Design review of a minibinder against a Flavobacteriaceae LVIVD repeat-containing protein

The target is an LVIVD repeat-containing protein from Flavobacteriaceae, or possibly one domain of it. Its binding site combines several strands with neighbouring loops.

Target sequence: MKKIKLLFFSLTLVGTLSLQSCFYNYYDDDDVPSQPHYSQYQAVIMSRAQLESSIKMTAPKNMIKAGKIYVKDTYIFITDENKGFHIYDNSNPNAPQLTGFLEVPGATDMAIKNNTIYINQAVDLVAVSINNSQVTVHKRIKNTFPQKISPDGWVHYAGENEIIVDWKS

Starting binder, 64 residues: MSFKEFAKKIAKELKEAFGDEDAKAYYTETDDDEEVIRGVVIVFRDDDDGSYSALEYPLTKKRR

Predicted complex (target, then binder):
Amino acid sequence: MKKIKLLFFSLTLVGTLSLQSCFYNYYDDDDVPSQPHYSQYQAVIMSRAQLESSIKMTAPKNMIKAGKIYVKDTYIFITDENKGFHIYDNSNPNAPQLTGFLEVPGATDMAIKNNTIYINQAVDLVAVSINNSQVTVHKRIKNTFPQKISPDGWVHYAGENEIIVDWKS
Amino acid sequence: MSFKEFAKKIAKELKEAFGDEDAKAYYTETDDDEEVIRGVVIVFRDDDDGSYSALEYPLTKKRR
């Protein structure tokens, strides 16, 4: 059972993560972890340029890791974790039609306001719209979010031009 | 940086970038027997029908 609590910031991430390598694995020769972190999960990295040119519409794809479902008007979006969003035409709710896939490497969630889709693409917050199967990126707020932490809680030190978009086992 | 400061930063950036004064950012915590998940949620309000939409970003996950 999950309980949702709202906590103000003094008890939160900043204090806890400053104990050790908050968003870094700090290494020297004597501090190599006994567990092979990289053997459980490996960071998938894009350069800043790759990330910013990565958003596109494609033909339908197979779903790999389904997530949240979003309904807007006659459209359904289904998250595929760190890959993007499957798009269904739901004008007939008894027979939704898979029409495409919005590729957004590193995305895990979206919010829709009016005709604008807001997406957490890795470290960025992006605003897009879709018209006639064409995606337009209206705005990108860079470095809104910290780098993704691995599913088992490890932090990878990433250089300025190394953006973690996924973690693979 | 505290989560309150981080949420204010996000709200300021949304206003400056998109002119969206109704969007808000909140700290969240999901706490159950197995894990504590801390994160941020950004809440948008649709101008046409007044509905809300939320975007979550998990920041940390700690197992119990």

The target's strands present nonpolar surface at A111, Y118 and I141, alongside the lysines K113 and K139. Its loops contribute N114 and the stretch from T144 to P146. The starting binder meets this site with helix 1, strands 2 and 3, and nearby loop residues.

All structures and effects here are computed rather than measured, and each outcome comes from comparing predicted interfaces. Each step makes one edit to the parent sequence, meaning the best design up to that point.

1. In the K9R variant, the predicted bond with the target is about as strong as in the parent sequence. Binder K9, in helix 1, only grazes target N143 and T144. Arginine reaches the backbone of T144 and forms a hydrogen bond, and the binder shifts position. The new bond brings no evident benefit, perhaps because holding a long, flexible side chain in place has its own cost. K9 stays.

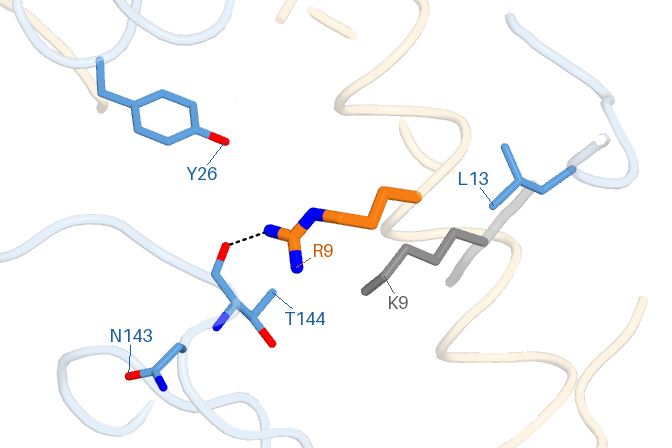
Binder edit K9R, with the old side chain in gray, the new one in orange, and target L13, Y26, N143 and T144 in blue. The close-ups each come from a single predicted structure, whose polar contacts are dashed; only those that persist from model to model count as bonds in the text.

2. The predicted annotation for A17Q is affinity-enhancing. In helix 1, both alanine and glutamine rest against target K139 and I141. The binder repositions, bringing its M1 against target Y26 and taking its L14 away from target L125. Glutamine may cover the same partners more fully, with a polar tip that suits a neighbouring lysine, though the new pose could also contribute. A17Q enters the parent sequence.

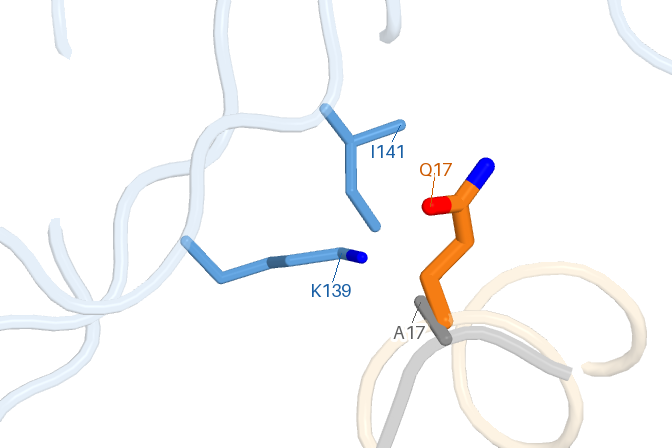
A17Q beside target K139 and I141, with the old binder overlaid on the new pose.

3. When I10V is introduced, the modelled complex is weaker. Binder I10, in helix 1, sits against target T144, whereas valine, shorter by one carbon, scarcely reaches it. Binder M1 also leaves target Y26, and binder K61 loses its hydrogen bond to the backbone of target P151. Looser packing at T144 plausibly contributes to the decline in this background. I10 is retained.

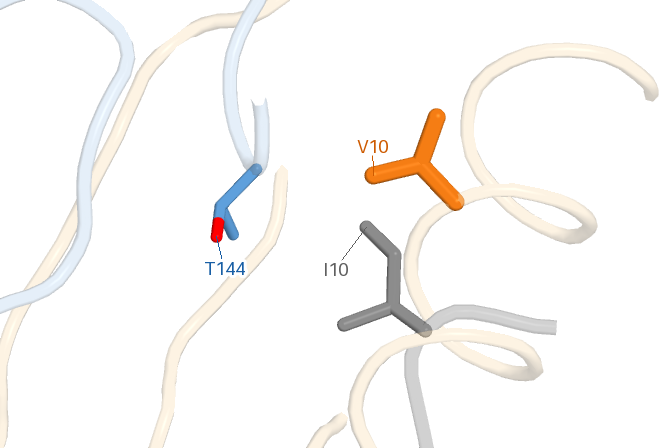
I10V and target T144, with the old binder superimposed on the new pose.

4. The edit modelled here is F18L, and it appears to enhance binding greatly. Binder F18, in helix 1, contacts target Y118, L125, A127, K139 and I141. Leucine keeps only Y118, K139 and I141. Packing is also lost between binder M1 and target Y26, and between binder D20 and target K113. These losses do not explain the gain, but one inference is that a smaller aliphatic side chain fits this patch more comfortably than a rigid ring. F18L joins A17Q in the parent sequence.

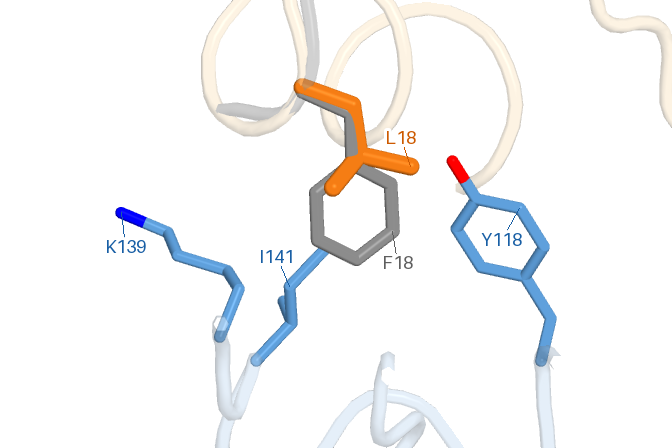
F18L among target Y118, K139 and I141, with the old binder overlaid on the new pose.

5. In the I10T variant, the predicted bond with the target is far weaker than in the parent sequence. Threonine makes only glancing contact with target T144, where isoleucine fits closely. The binder moves and picks up contacts elsewhere, but its V40 leaves target F145 and its Y57 loses a hydrogen bond to the backbone of target K148. A side chain that is both shorter and more polar probably supports this part of the interface poorly. The edit is dropped.

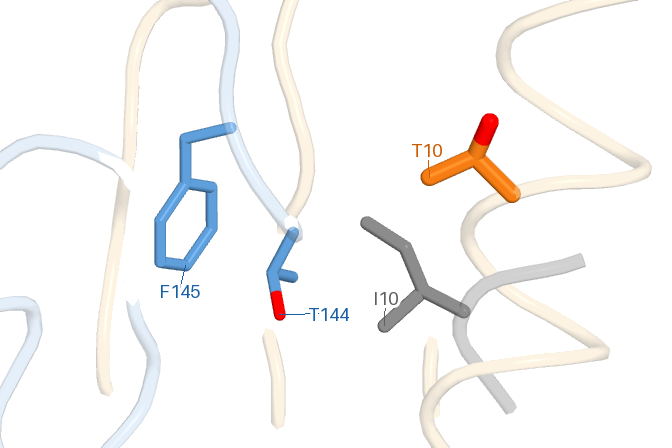
I10T next to target T144 and F145.

6. The predicted annotation for D46Y is strongly affinity-reducing. Binder D46, in strand 2, lies against target N114 and hydrogen-bonds to its backbone. Tyrosine gives up both interactions and leans on target K113 instead. The adjacent binder D47 also loses its packing and backbone hydrogen bond with N114. The bulky ring seems to disrupt a compact polar arrangement that the short aspartate supports. D46 stays.

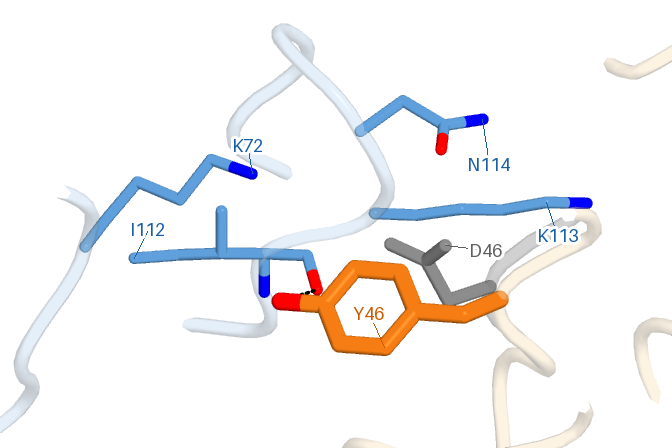
D46Y with target K72, I112, K113 and N114.

7. When T30D is introduced, the computed complex is much weaker. Neither residue at this strand 1 position has a lasting contact with the target, so local contacts do not explain the result. The pose changes, separating binder V40 from target F145 and removing the hydrogen bonds from binder Y57 and K61 to the target backbone at K148 and P151. Aspartate is generally a poor strand former and may unsettle the binder's sheet. T30 is kept.

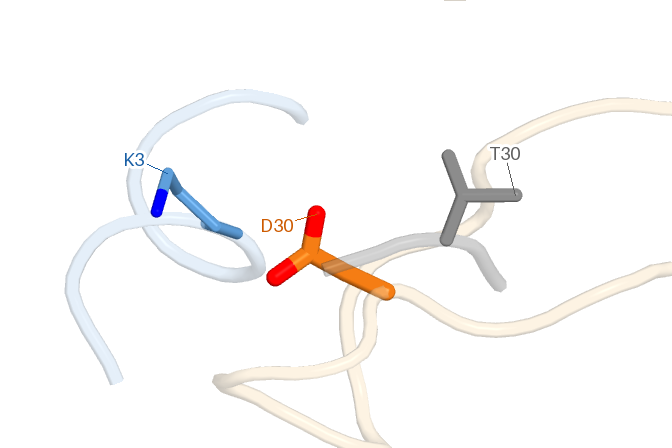
T30D and target K3, with the old binder aligned to the new pose.

8. I10V is modelled again, now with F18L in the parent sequence, and it appears to leave binding essentially unaffected. The binder shifts, and this time valine stays against target T144 as isoleucine does, while binder I42 gains contact with target L125. The contrast with step 3 suggests that the shorter side chain is tolerated when the pose still lets it reach T144. With no gain, the parent sequence keeps I10.

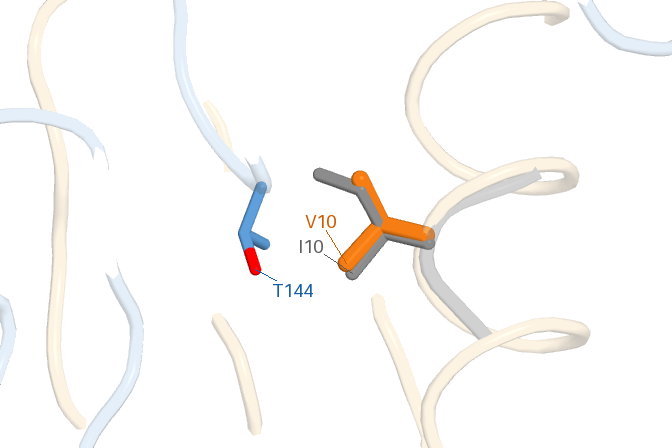
I10V beside target T144, with the old binder overlaid on the new pose.

9. In the P58I variant, the bond with the target is predicted to be weaker than in the parent sequence. This strand 3 position makes no consistent target contact as either residue. Nearby, however, binder Y57 and K61 lose their hydrogen bonds to the backbone of target K148 and P151, and binder V40 parts from target F145. Proline's restricted backbone may hold its neighbours in line with the target loop. P58 stays.

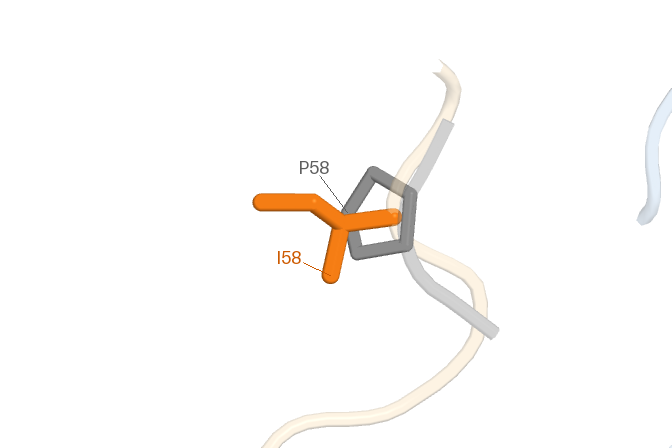
P58I, with no target residue near enough to be drawn.

10. The predicted annotation for D20I is roughly affinity-neutral. Binder D20, in a loop, forms a salt bridge with target K113. Isoleucine replaces it with nonpolar contact against K113 and target Y118. Among other changes in the shifted pose, binder D22 gains a salt bridge with K113. This substitute pairing and the new packing may offset the lost charge. The edit is not carried forward.

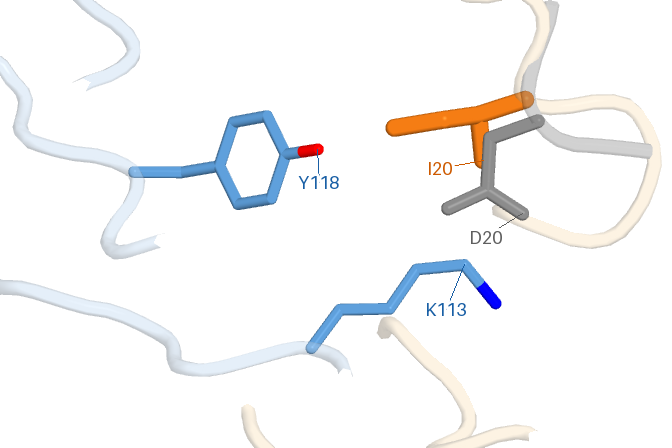
D20I beside target K113 and Y118.

11. When D47E is introduced, the predicted complex is far weaker. Binder loop residue D47 forms a salt bridge with target K113 and nestles against target N114, hydrogen-bonding to it through both side chain and backbone. Glutamate keeps the backbone bond and touches K113, but loses the salt bridge and the other N114 interactions as the binder moves. Since the charge is unchanged, the extra carbon probably carries the carboxylate out of position. D47 is retained.

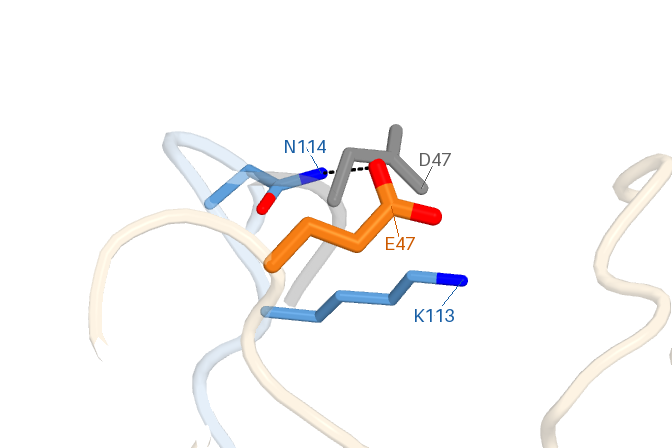
D47E with target K113 and N114.

12. The modelled edit is I37V, and it appears to make little difference to binding. Neither side chain engages the target steadily from this position in strand 2. Elsewhere, binder F3 gains contact with target D31, and binder K61 stops resting on target P151. Both residues are branched, nonpolar and well suited to strands, which may explain the tolerance. The parent sequence is unchanged.

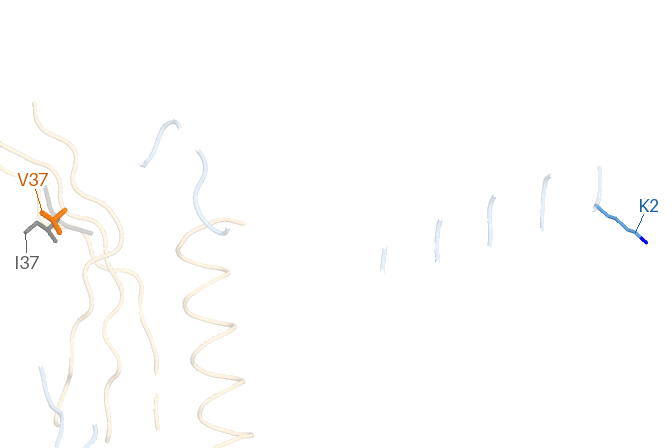
I37V shown with target K2.

13. In the L55V variant, the computed bond with the target is much weaker than in the parent sequence. From strand 3, binder L55 lies across target D109, M110 and A111 and extends to Y118 and I119. Valine keeps the first group and touches target N120, but no longer reaches Y118 or I119. The binder shifts, and its Y57 loses contact with N120. Leucine's length seems necessary to span these target strands. L55 stays.

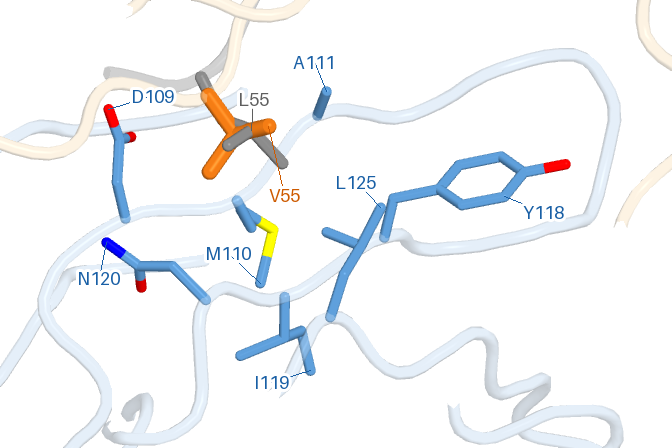
L55V among target D109, M110, A111, Y118, I119, N120 and L125.

14. The predicted annotation for F6V is affinity-reducing. Binder F6, in helix 1, sits against target P146, while valine merely brushes target T144. Binder Y57 also loses its contact with P146 and its hydrogen bond to the backbone of target K148, and binder V40 leaves target F145. Aromatic rings often pair well with proline, and this one may also brace the surrounding nonpolar cluster. The edit is dropped.

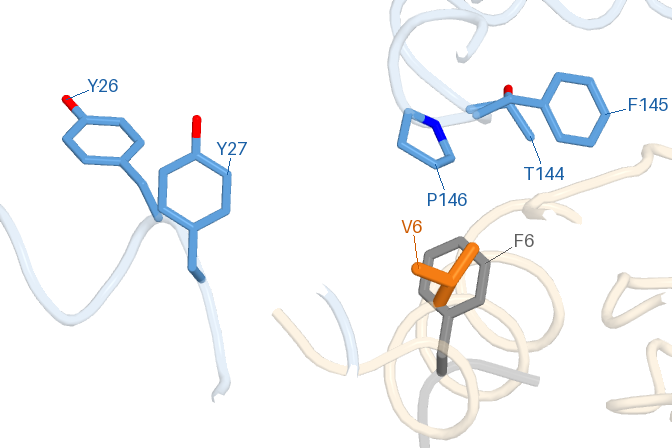
F6V with target Y26, Y27, T144, F145 and P146.

15. When Y27L is introduced, the complex is expected to be weaker. Binder Y27, in strand 1, has no stable target contact, and leucine only skims target K5, L6 and L7, outside the main site. Binder K61 loses its packing against target P151. These small changes offer little explanation, although the ring may help support the binder's own fold. The binder keeps Y27.

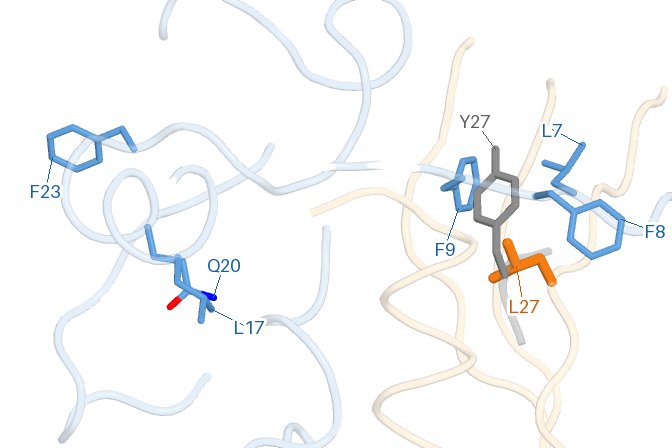
Binder edit Y27L with target L7, F8, F9, L17, Q20 and F23.

16. The edit modelled in this case is K4R, and it appears to impair binding. Both side chains are positive, and neither holds a target contact from this helix 1 position. Binder V40 loses target F145, while binder Q17 gains a backbone hydrogen bond to target K139 and binder L55 gains contact with target N120. This mixed exchange gives no clear cause for the decline. K4 stays.

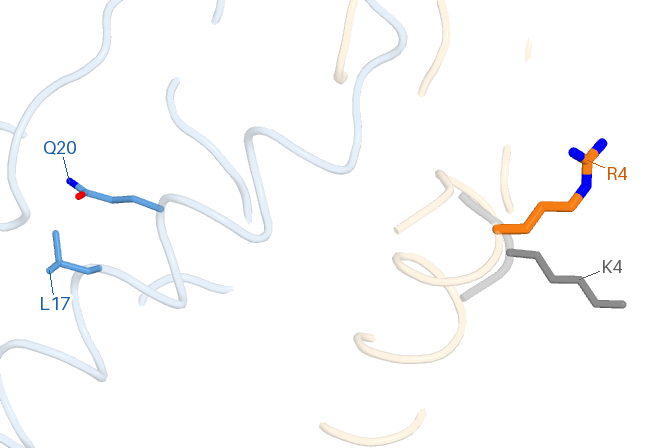
K4R shown with target L17 and Q20.

The best design overall carries A17Q and F18L. It is predicted to bind far better than the starting binder, and its interface is modelled with confidence.

Final sequence: MSFKEFAKKIAKELKEQLGDEDAKAYYTETDDDEEVIRGVVIVFRDDDDGSYSALEYPLTKKRR

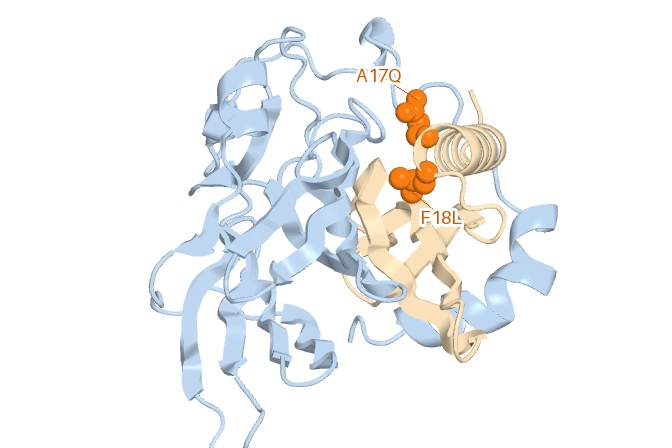
The whole final complex, with the target in pale blue, the binder in pale orange, and the side chains changed by A17Q and F18L as orange spheres.

Against this target, the predictions favor side chains of closely matched size. In the binder's helix, leucine at position 18 suits target Y118, K139 and I141 much better than phenylalanine. Glutamine is preferred to alanine at position 17, where the final model shows it hydrogen-bonding to K139. On strand 3, binder position 55 favors leucine, which reaches target Y118 and I119.

Along the target loop from T144 to P146, the models favor phenylalanine at binder position 6 and a nonpolar residue at position 10. Isoleucine is the safer choice there, since valine is tolerated in only one background and threonine fares badly. Binder V40, I42, Y57 and L59 also cover this loop, and F44, S53 and E56 meet the target's strands, though none of these is tested by an edit.

At target K113 and N114, the predictions favor short aspartates at binder positions 46 and 47, while position 20 accepts either aspartate or isoleucine. They argue against a bulky ring at 46, a longer acid at 47, and valine at 6 or 55. Binder positions without steady target contact also deserve care, because the edits tried at K4, Y27, T30 and P58 all weaken predicted binding.